Scientist: What is the target, and where does the binder sit on it?

Colleague: It is a bacterial phosphatase, possibly just one domain of it; phosphatases remove phosphate groups from other molecules. The binder is a nanobody.

Scientist: These are the starting sequences, each numbered sequentially along the chain.
Target: MIIKRKNVLDADPIPVDKALQLIDLLDEHQIHGLMYVDDAMLYERPTGHVVRTSRWAQTLPPEQRPTFTQVSSLAQAARGVNAVWEVCAYR
Starting binder: EVQLQASGGGLVQAGGSLRLSCAASRSIAGFFFSGWYRQAPGKQRELVASIRRSGRTKYPDSVKGRFAISRDNAENTVYLQMNSLKPEDTAVYYCNTVSFPRGSFWGQGTQVTVSS

A model of the two together, with the target as the first chain:
């Protein structure tokens, strides 16, 4: 199963309620996701998609790279931020 | 693809102001990084202003307090306001933006010349 929230919402951030619903869906299917908030990409486990996204980020000049930060819970992190810009997951 | 068109350069006397514009071919609200770089003859290209999707800005000390980056999502445009210009600011200015996952995009340069 592939769950990907593409950049179709670039104009506006994802409402936190919707981000939490997406995170719950990932948890139900035991899929490890990547969540982009502010200037950081948050993840719970360094698997699959997280590794591929990190590899892509390394192609950018250092000053342009996002920060990758491991958290224990994406749901908890989402409640503490001003905006969630993207939630992505691939198996 | 994102196409960027930089404009607003020109000749200005020291102490003057210029406003550079970087028009994007699509929405910029989700661009996670936008920046202005400059390159003077014989020097490496350097970042002079950046703005992140969060709205966080950064400037090197050489322009801090004189330059201000901003964005206008309604016009798909990133601006660089340059005040108190000095001859040392003379360079070709380039805009850049990064959109996950589409990549990094660069505009054409616009010449800024500051006379003493």
């Amino acid at each position: 199963m592939i769950i990907k929230r593409k950049n179709v919402l670039d104009a506006d951030p994802i409402p936190v309620d919707k981000a939490l619903q997406l995170i719950d869906l990932l948890d139900e299917h035991q899929i490890h996701g990547l969540m982009y908030v502010d200037d950081a990409m948050l993840y719970e486990r360094p698997t699959g998609h997280v590794v591929r996204t990190s590899r892509w980020a390394q192609t950018l000049p250092p000053e342009q790279r996002p920060t990758f930060t491991q958290v224990s819970s994406l749901a908890q992190a989402a409640r503490g931020v001003n905006a969630v810009w993207e939630v992505c997951a691939y198996r | 693809e994102v196409q960027l068109q930089a404009s607003g350069g020109g000749l200005v006397q020291a102490g003057g102001s210029l406003r550079l514009s970087c028009a994007a071919s699509r929405s910029i609200a989700g661009f996670f990084f936008s920046g202005w770089y400059r390159q003077a003859p014989g020097k490496q290209r350097e970042l002079v202003a950046s703005i992140r999707r969060s709205g966080r800005t950064k400037y090197p000390d050489s322009v801090k307090g004189r330059f201000a980056i901003s964005r206008d999502n309604a016009e798909n445009t990133v601006y660089l306001q340059m005040n108190s210009l000095k001859p040392e600011d003379t360079a070709v200015y380039y805009c850049n933006t990064v959109s996950f996952p589409r990549g990094s995009f660069w505009g054409q340069g616009t010449q800024v010349t500051v006379s003493s």

Colleague: The site combines a greasy, aromatic surface (target Y36, M41, W56, L60, P66, F68 and W85) with several acids (target D10, D38, D39, E63 and E86). Nothing here has been tested at the bench: a model supplies both the structures and every binding outcome.

Scientist: Take A29E/F32I/F33N/F100R first. In CDR1, A29 touches target A11, F32 lies on target Y36 and P66, and F33 on target E63 and Q64. In CDR3, F100 sits among target M41, T53, W56 and E86. Up, down, or flat: binding after these four mutations?

Colleague: Down, and by a lot, in the prediction. The template stays as it is. The model finds no reliable placement for this variant, so there are no new contacts to read. Trading two aromatics for polar or charged side chains probably costs greasy contact, but the four effects can't be separated.

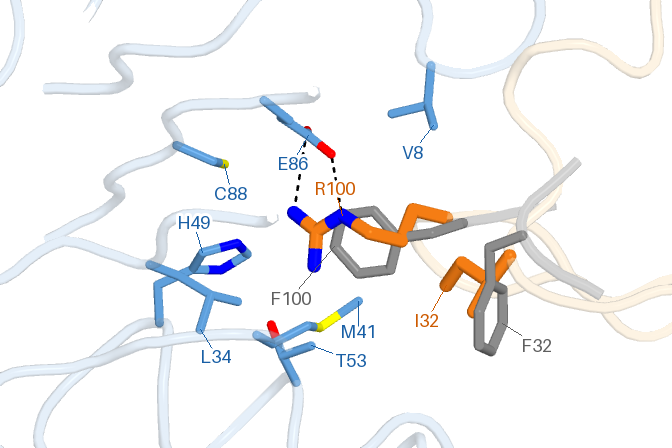
F100R and F32I near target M41, T53 and E86, with the old side chains gray, the new ones orange and the target's residues blue. Each close-up shows one of several predicted models, with close polar atoms joined by dashes; the description keeps to bonds found in a majority of the models.

Scientist: Suppose A29P/G30L were introduced into the binder. A29 rests on target A11, and its CDR1 neighbour G30 only grazes it. What would happen to binding?

Colleague: It would likely improve, by the model's estimate, so this variant becomes the template. L30 now packs against target E86, while P29 has no lasting contact. Elsewhere, binder R52 gains an H-bond to the backbone of target Q64, and R102 reaches target W56. Leucine probably helps by offering bulk where glycine had none, though the pair was only tried together.

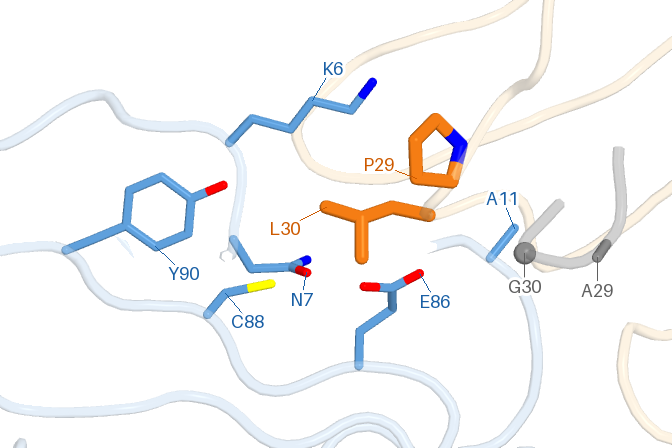
A29P and G30L near target A11 and E86, with the old binder laid onto the new pose.

Scientist: Next, L30V/N96H. L30 packs on target E86, and N96 in CDR3 H-bonds to target Q64. Is the change beneficial for engagement of the target?

Colleague: No, it is predicted to be detrimental, so the template is unchanged. V30 still touches target E86 and adds Y36, but H96 hardly meets target Q64. Binder F32 and R53 both lose target Y36, and R52 swaps its backbone H-bond at target Q64 for a salt bridge with D39. Valine's smaller size or the lost H-bond could be responsible.

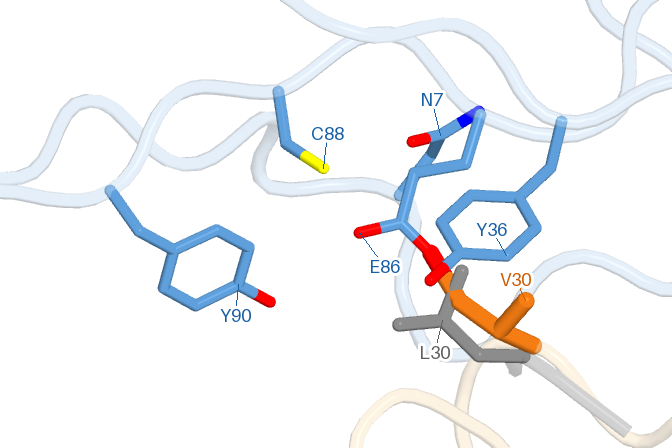
L30V near target Y36 and E86.

Scientist: What about F31Y/F33L/R56W/F100I? F31 just brushes target Y36, F33 packs on target E63 and Q64, and R56 in CDR2 forms a salt bridge with target D39. F100 now fills a pocket of target Y36, M41, T53, P66 and F68. Is that variant a stronger or a weaker candidate?

Colleague: Much weaker, it seems from the prediction, and it is not carried forward. The pose shifts. W56 on the binder scarcely meets target D39, L33 keeps only target Q64, and I100 holds target M41, W56 and P66. The framework contacts of binder Y37 and L47 with target E63 disappear. Losing a positive charge beside an acid is a plausible cost, as is losing aromatic surface.

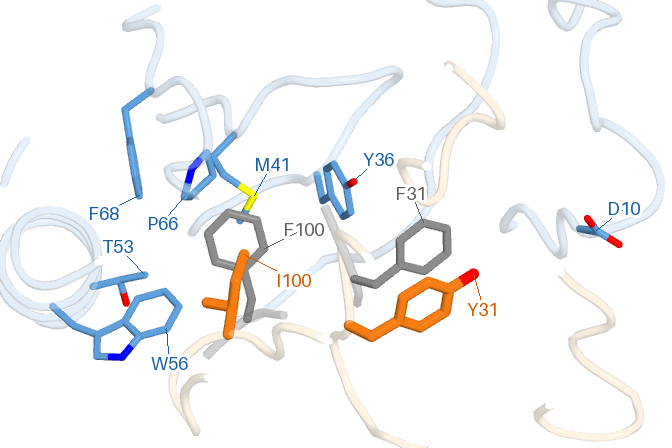
F100I and F31Y near target Y36, M41, W56, P66 and F68.

Scientist: Now a single mutation, S54D. S54, in CDR2, H-bonds to target D39 through both its side chain and its backbone. How would you rate the change?

Colleague: Harmful, most likely, and the predicted drop is large; S54 stays. D54 puts a negative charge close to target D39, which is also negative, so repulsion is the natural inference. The pose shifts, and binder F32 loses target Y36, W56 and L60. A new salt bridge from binder R52 to target D39 doesn't make up for it.

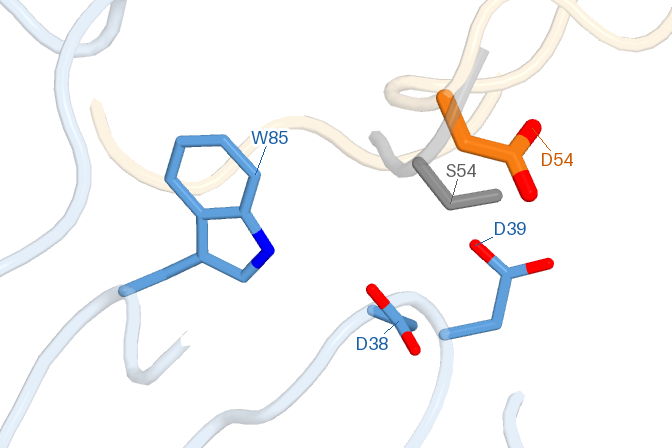
S54D near target D38, D39 and W85.

Scientist: P29S, then. P29 has no steady contact with the target. Up, down, or flat?

Colleague: Down, in the model's view, so proline remains. S29 does touch target A11, yet the pose shifts: binder L30 lets go of target E86, and F100 trades target Y36 and F68 for W56. Proline is stiffer than serine and may help hold the loop, but the contacts alone don't prove that.

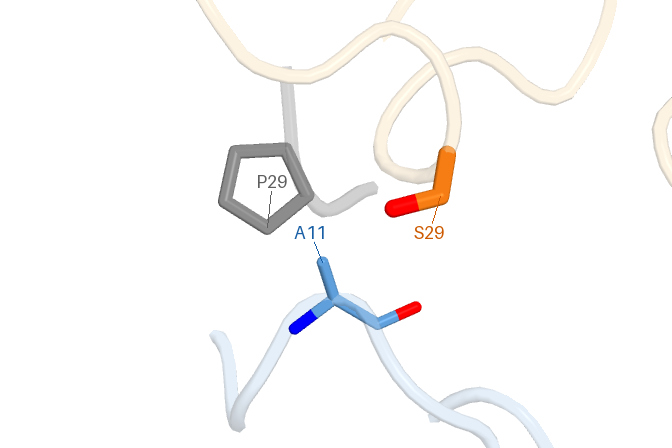
P29S near target A11, with the old binder laid onto the new pose.

Scientist: Suppose F32L/R53I/V98R/F100I went in together. F32 packs on target Y36, W56, L60 and P66; R53, in CDR2, on target Y36 and W85; V98, in CDR3, on target W56, L60 and Q64. F100 is still in its pocket. What happens?

Colleague: Binding would probably weaken greatly, according to the prediction, and the template stands. No trustworthy pose emerges, so the new contacts are unknown. Two aromatics are lost and a charge enters a greasy patch at 98; any of these could hurt.

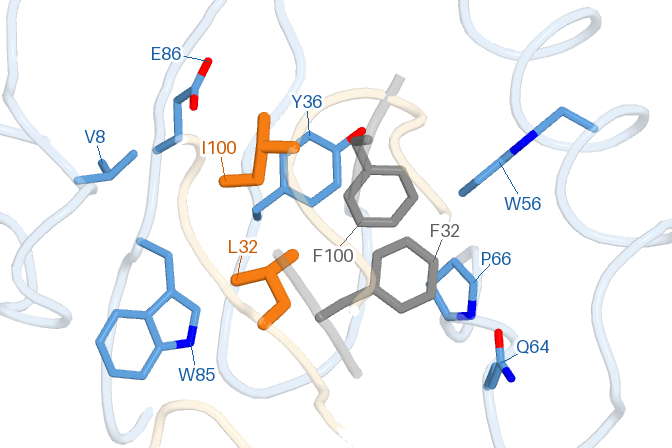
F100I and F32L near target Y36, W56, P66 and W85.

Scientist: And S27Y/R52P/P101A/R102Y? S27, in CDR1, has no steady contact. R52 packs on target D39 and H-bonds to the backbone of target E63, Q64 and R65. P101 only grazes the target, while R102 packs on target W56 and lies close to R52, a like charge. Is this set beneficial?

Colleague: Yes, it is predicted to be beneficial, and it becomes the template. Y27 packs on target D10 and A11 and H-bonds to the backbone of D10. P52 barely meets target D39, and neither A101 nor Y102 makes a lasting contact. Removing two neighbouring positive charges may relieve strain within the binder, but the four contributions are not isolated.

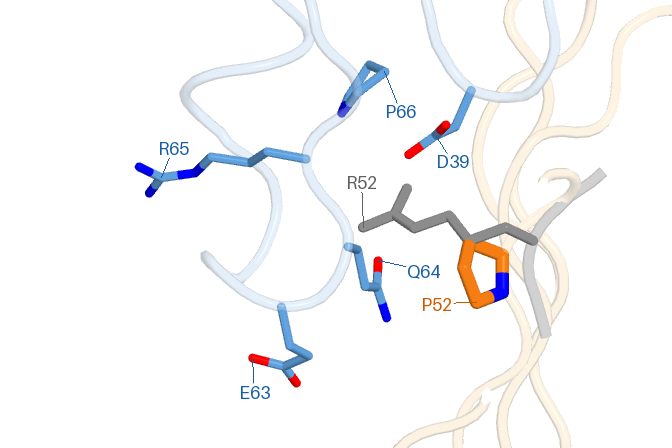
R52P near target D39, E63, Q64 and R65.

Scientist: Consider F32I/F33L/R53F/F100Y. F32 now packs on target D39, W56, L60 and P66, F33 on target E63 and Q64, and R53 on target D38 and W85. F100 is surrounded by target Y36, A40, M41, T53, P66 and F68. Stronger or weaker?

Colleague: Far weaker, it seems, if the model is right, so none of these is kept. Again there is no dependable pose to interpret. F100Y keeps the ring but adds a polar hydroxyl to a mostly greasy pocket, one possible cost among four.

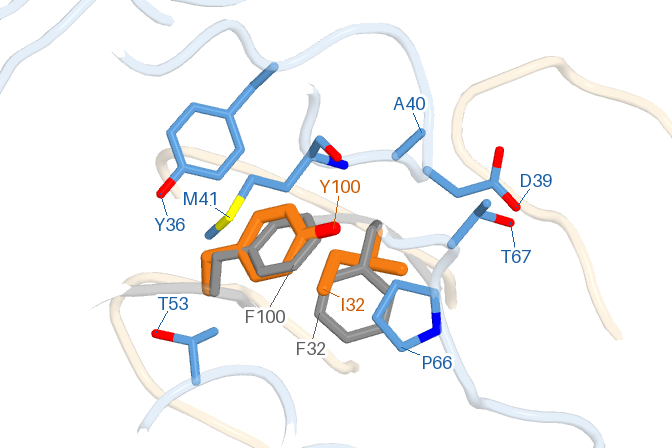
F100Y and F32I near target Y36, M41, P66 and D39, with the variant laid onto the earlier design's pose.

Scientist: Rate N96Q/A101Y. N96 H-bonds to target Q64, and A101 has no steady contact.

Colleague: Neutral, most likely: the predicted binding is about the same, and the template doesn't change. Q96 keeps the H-bond to target Q64, and Y101 finds target V8, but binder Y37 loses its H-bond to target E63. Gain and loss may simply cancel.

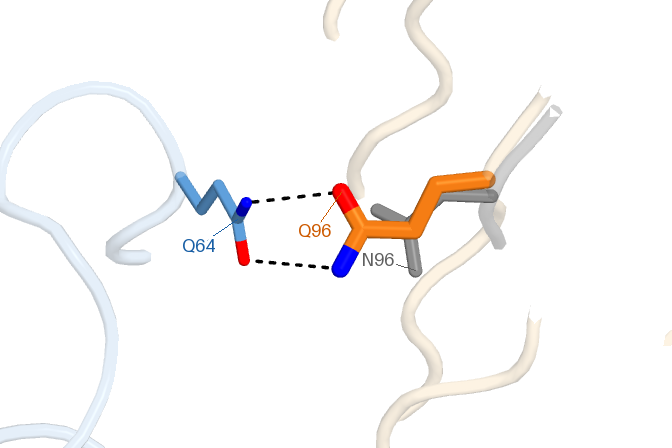
N96Q near target Q64.

Scientist: Y27S/L30I: up, down, or flat? Y27 packs on target D10 and A11 with an H-bond to the backbone of D10, and L30 packs on target Y36 and E86.

Colleague: Flat, as predicted, so the template holds. S27 loses all of that contact, while I30 keeps both of leucine's partners and binder R53 adds target D39. Isoleucine matches leucine in size and greasiness, which fits the result.

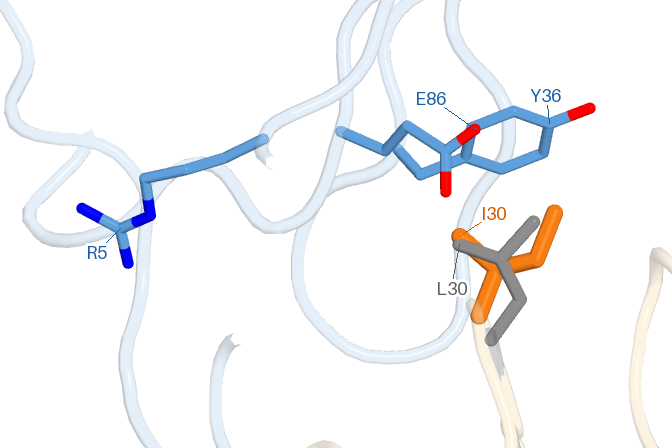
L30I near target R5, Y36 and E86.

Scientist: Suppose the same two positions became Y27K/L30G, starting from those same contacts. What would happen?

Colleague: Binding would probably weaken, by the model's reckoning, and the template is retained. K27 has no steady contact, G30 makes only a backbone H-bond to target E86, and the pose shifts. Glycine's missing side chain is the likelier cause, since Y27S gave up the same contacts without a predicted cost. Lysine isn't cleared, though.

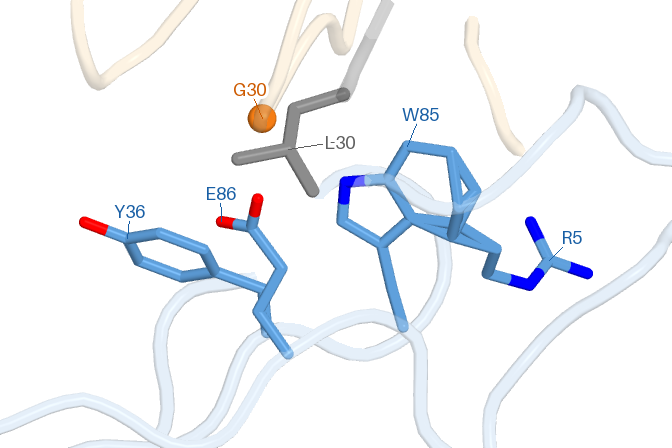
L30G near target Y36, W85 and E86.

Scientist: Can A101R, on its own, be regarded as beneficial? A101 still has no steady contact.

Colleague: Yes, the prediction calls it beneficial, and the template now carries R101. It forms a salt bridge with target E86, although target K4, a like charge, is nearby. The attraction presumably outweighs the repulsion.

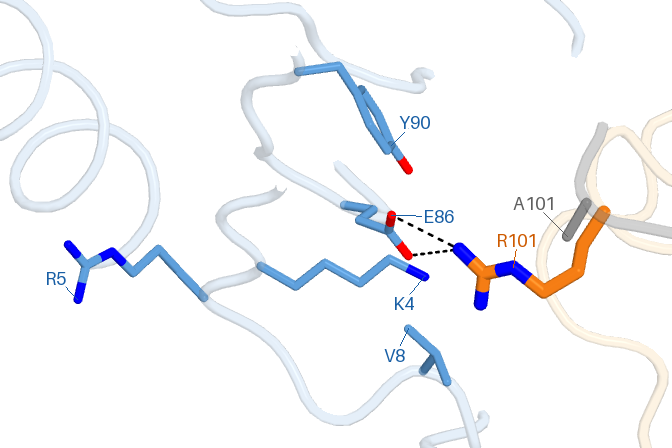
A101R near target K4, V8 and E86.

Scientist: Then R26L/Y27M/F33K/R53H. R26 barely meets target L9, Y27 packs on target L9, D10 and A11, F33 on target E63 and Q64, and R53 on target D38 and W85. Stronger or weaker?

Colleague: Much weaker, it seems from the model, so the template is kept. L26 touches nothing steadily, M27 only skims target D10 and A11, and K33 H-bonds to the backbone of target E63. H53 keeps its partners. The pose shifts; binder L30 and F31 gain target W85, but F32 loses L60. Losing the aromatic at 33 may matter, though the set doesn't isolate it.

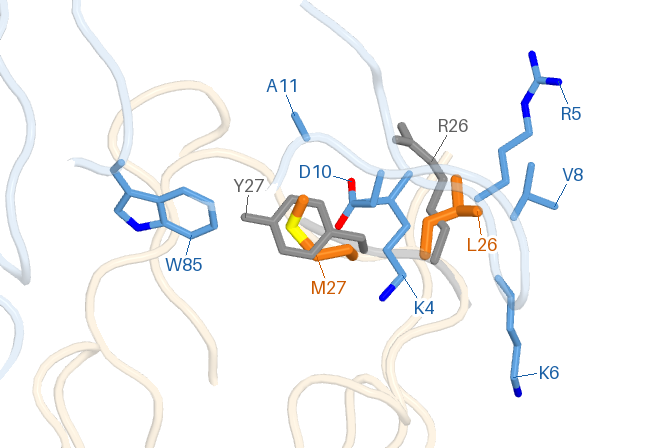
Y27M and R26L near target D10, A11 and W85.

Scientist: How would you rate Y27D/F32Q? Y27 has the contacts just described, and F32 packs on target D39, W56, L60 and P66.

Colleague: Harmful, most likely, with a large predicted loss, and neither is adopted. D27 lies near target D10, acid against acid, and Q32 packs only on target Y36. The pose shifts, and binder L30 and F100 both lose target Y36. A new H-bond from S54 to target D39 doesn't rescue it. Repulsion at 27 and a polar side chain at 32 both look costly.

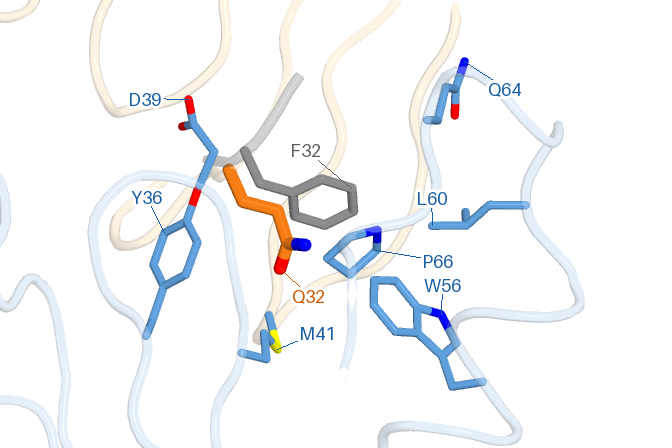
F32Q near target Y36, W56, L60 and P66.

Scientist: N96S: up, down, or flat? N96 still H-bonds to target Q64.

Colleague: Flat, in the prediction, and the template keeps N96. S96 hardly reaches target Q64, but binder V98 now packs on it, which may compensate.

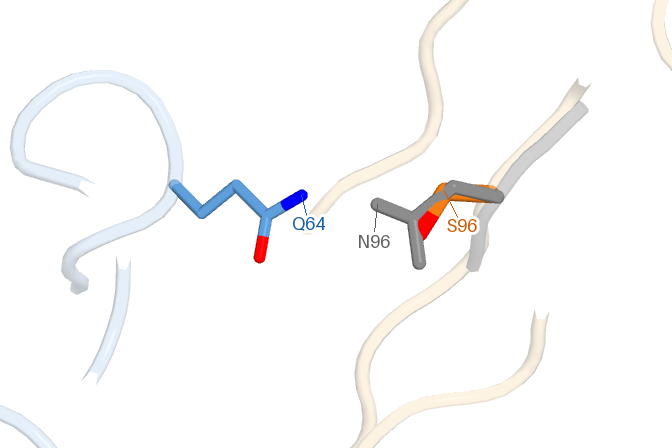
N96S near target Q64.

Scientist: Suppose Y27D/P29F/L30Y/F32Y were introduced. Y27 and F32 have the contacts already given, P29 has none that last, and L30 packs on target Y36 and E86.

Colleague: Binding would likely weaken sharply, the model suggests, so the template survives. F29 gathers target R5, V8, A11 and W85, but Y30 swaps its partners for target R5, and D27 barely meets V8. Y32 holds target D39 and P66 and H-bonds to the backbone of Q64, losing W56 and L60. Extra contact at 29 evidently doesn't offset the rest; a polar hydroxyl at 32 may be part of the problem.

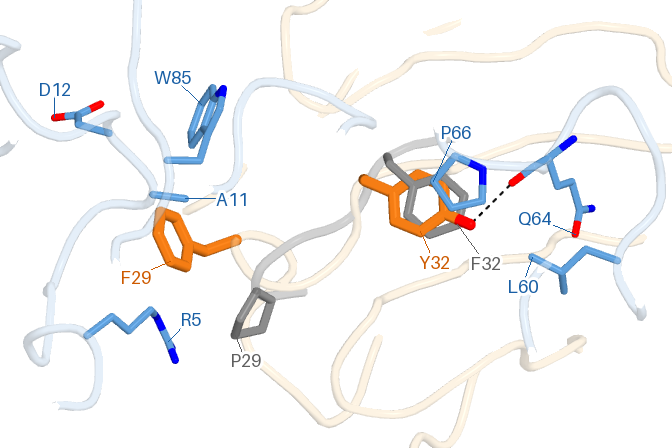
F32Y and P29F near target A11, Q64, P66 and W85.

Scientist: So which design is the overall best?

Colleague: The template with A101R, predicted to bind far better than the start. It carries S27Y/A29P/G30L/R52P/P101R/R102Y.
Final binder: EVQLQASGGGLVQAGGSLRLSCAASRYIPLFFFSGWYRQAPGKQRELVASIPRSGRTKYPDSVKGRFAISRDNAENTVYLQMNSLKPEDTAVYYCNTVSFRYGSFWGQGTQVTVSS

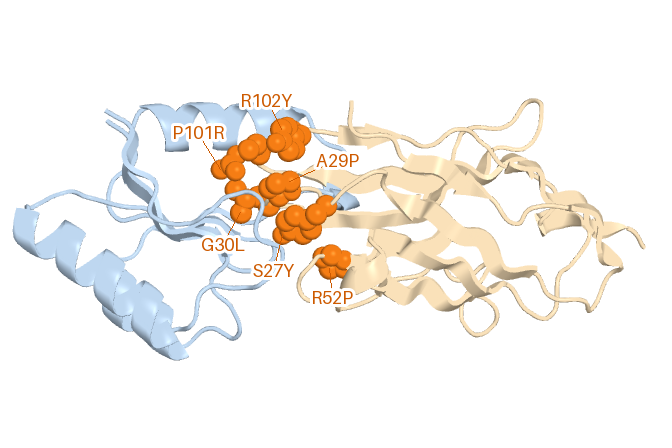
The whole final complex, with the target pale blue, the binder pale orange and the side chains that differ from the start shown as orange spheres.

Scientist: What does this target want from a binder?

Colleague: The predictions favor large aromatics at the core: F32 against target W56, L60 and P66, F100 in the pocket around target Y36, M41 and F68, and F33 beside target E63 and Q64. Every variant that replaced any of them fell far behind, though always alongside other mutations.

Scientist: And around that core?

Colleague: At 30, a leucine or isoleucine suits target Y36 and E86; valine, glycine and tyrosine all came in weaker sets. Proline is favored over serine at 29, and arginine over alanine at 101, where it can pair with target E86. Position 96 is forgiving: asparagine, glutamine and serine look equivalent. So is 27, to a point, since serine there cost nothing alongside L30I.

Scientist: What should be avoided?

Colleague: Acids facing the target's own acids. S54D is the clearest case, beside target D39, and Y27D appeared only in much weaker variants. Charged or polar replacements in the greasy core also look risky. The separate value of S27Y, R52P and R102Y remains unresolved, as does that of R53 and V98, whose replacements were never tried alone.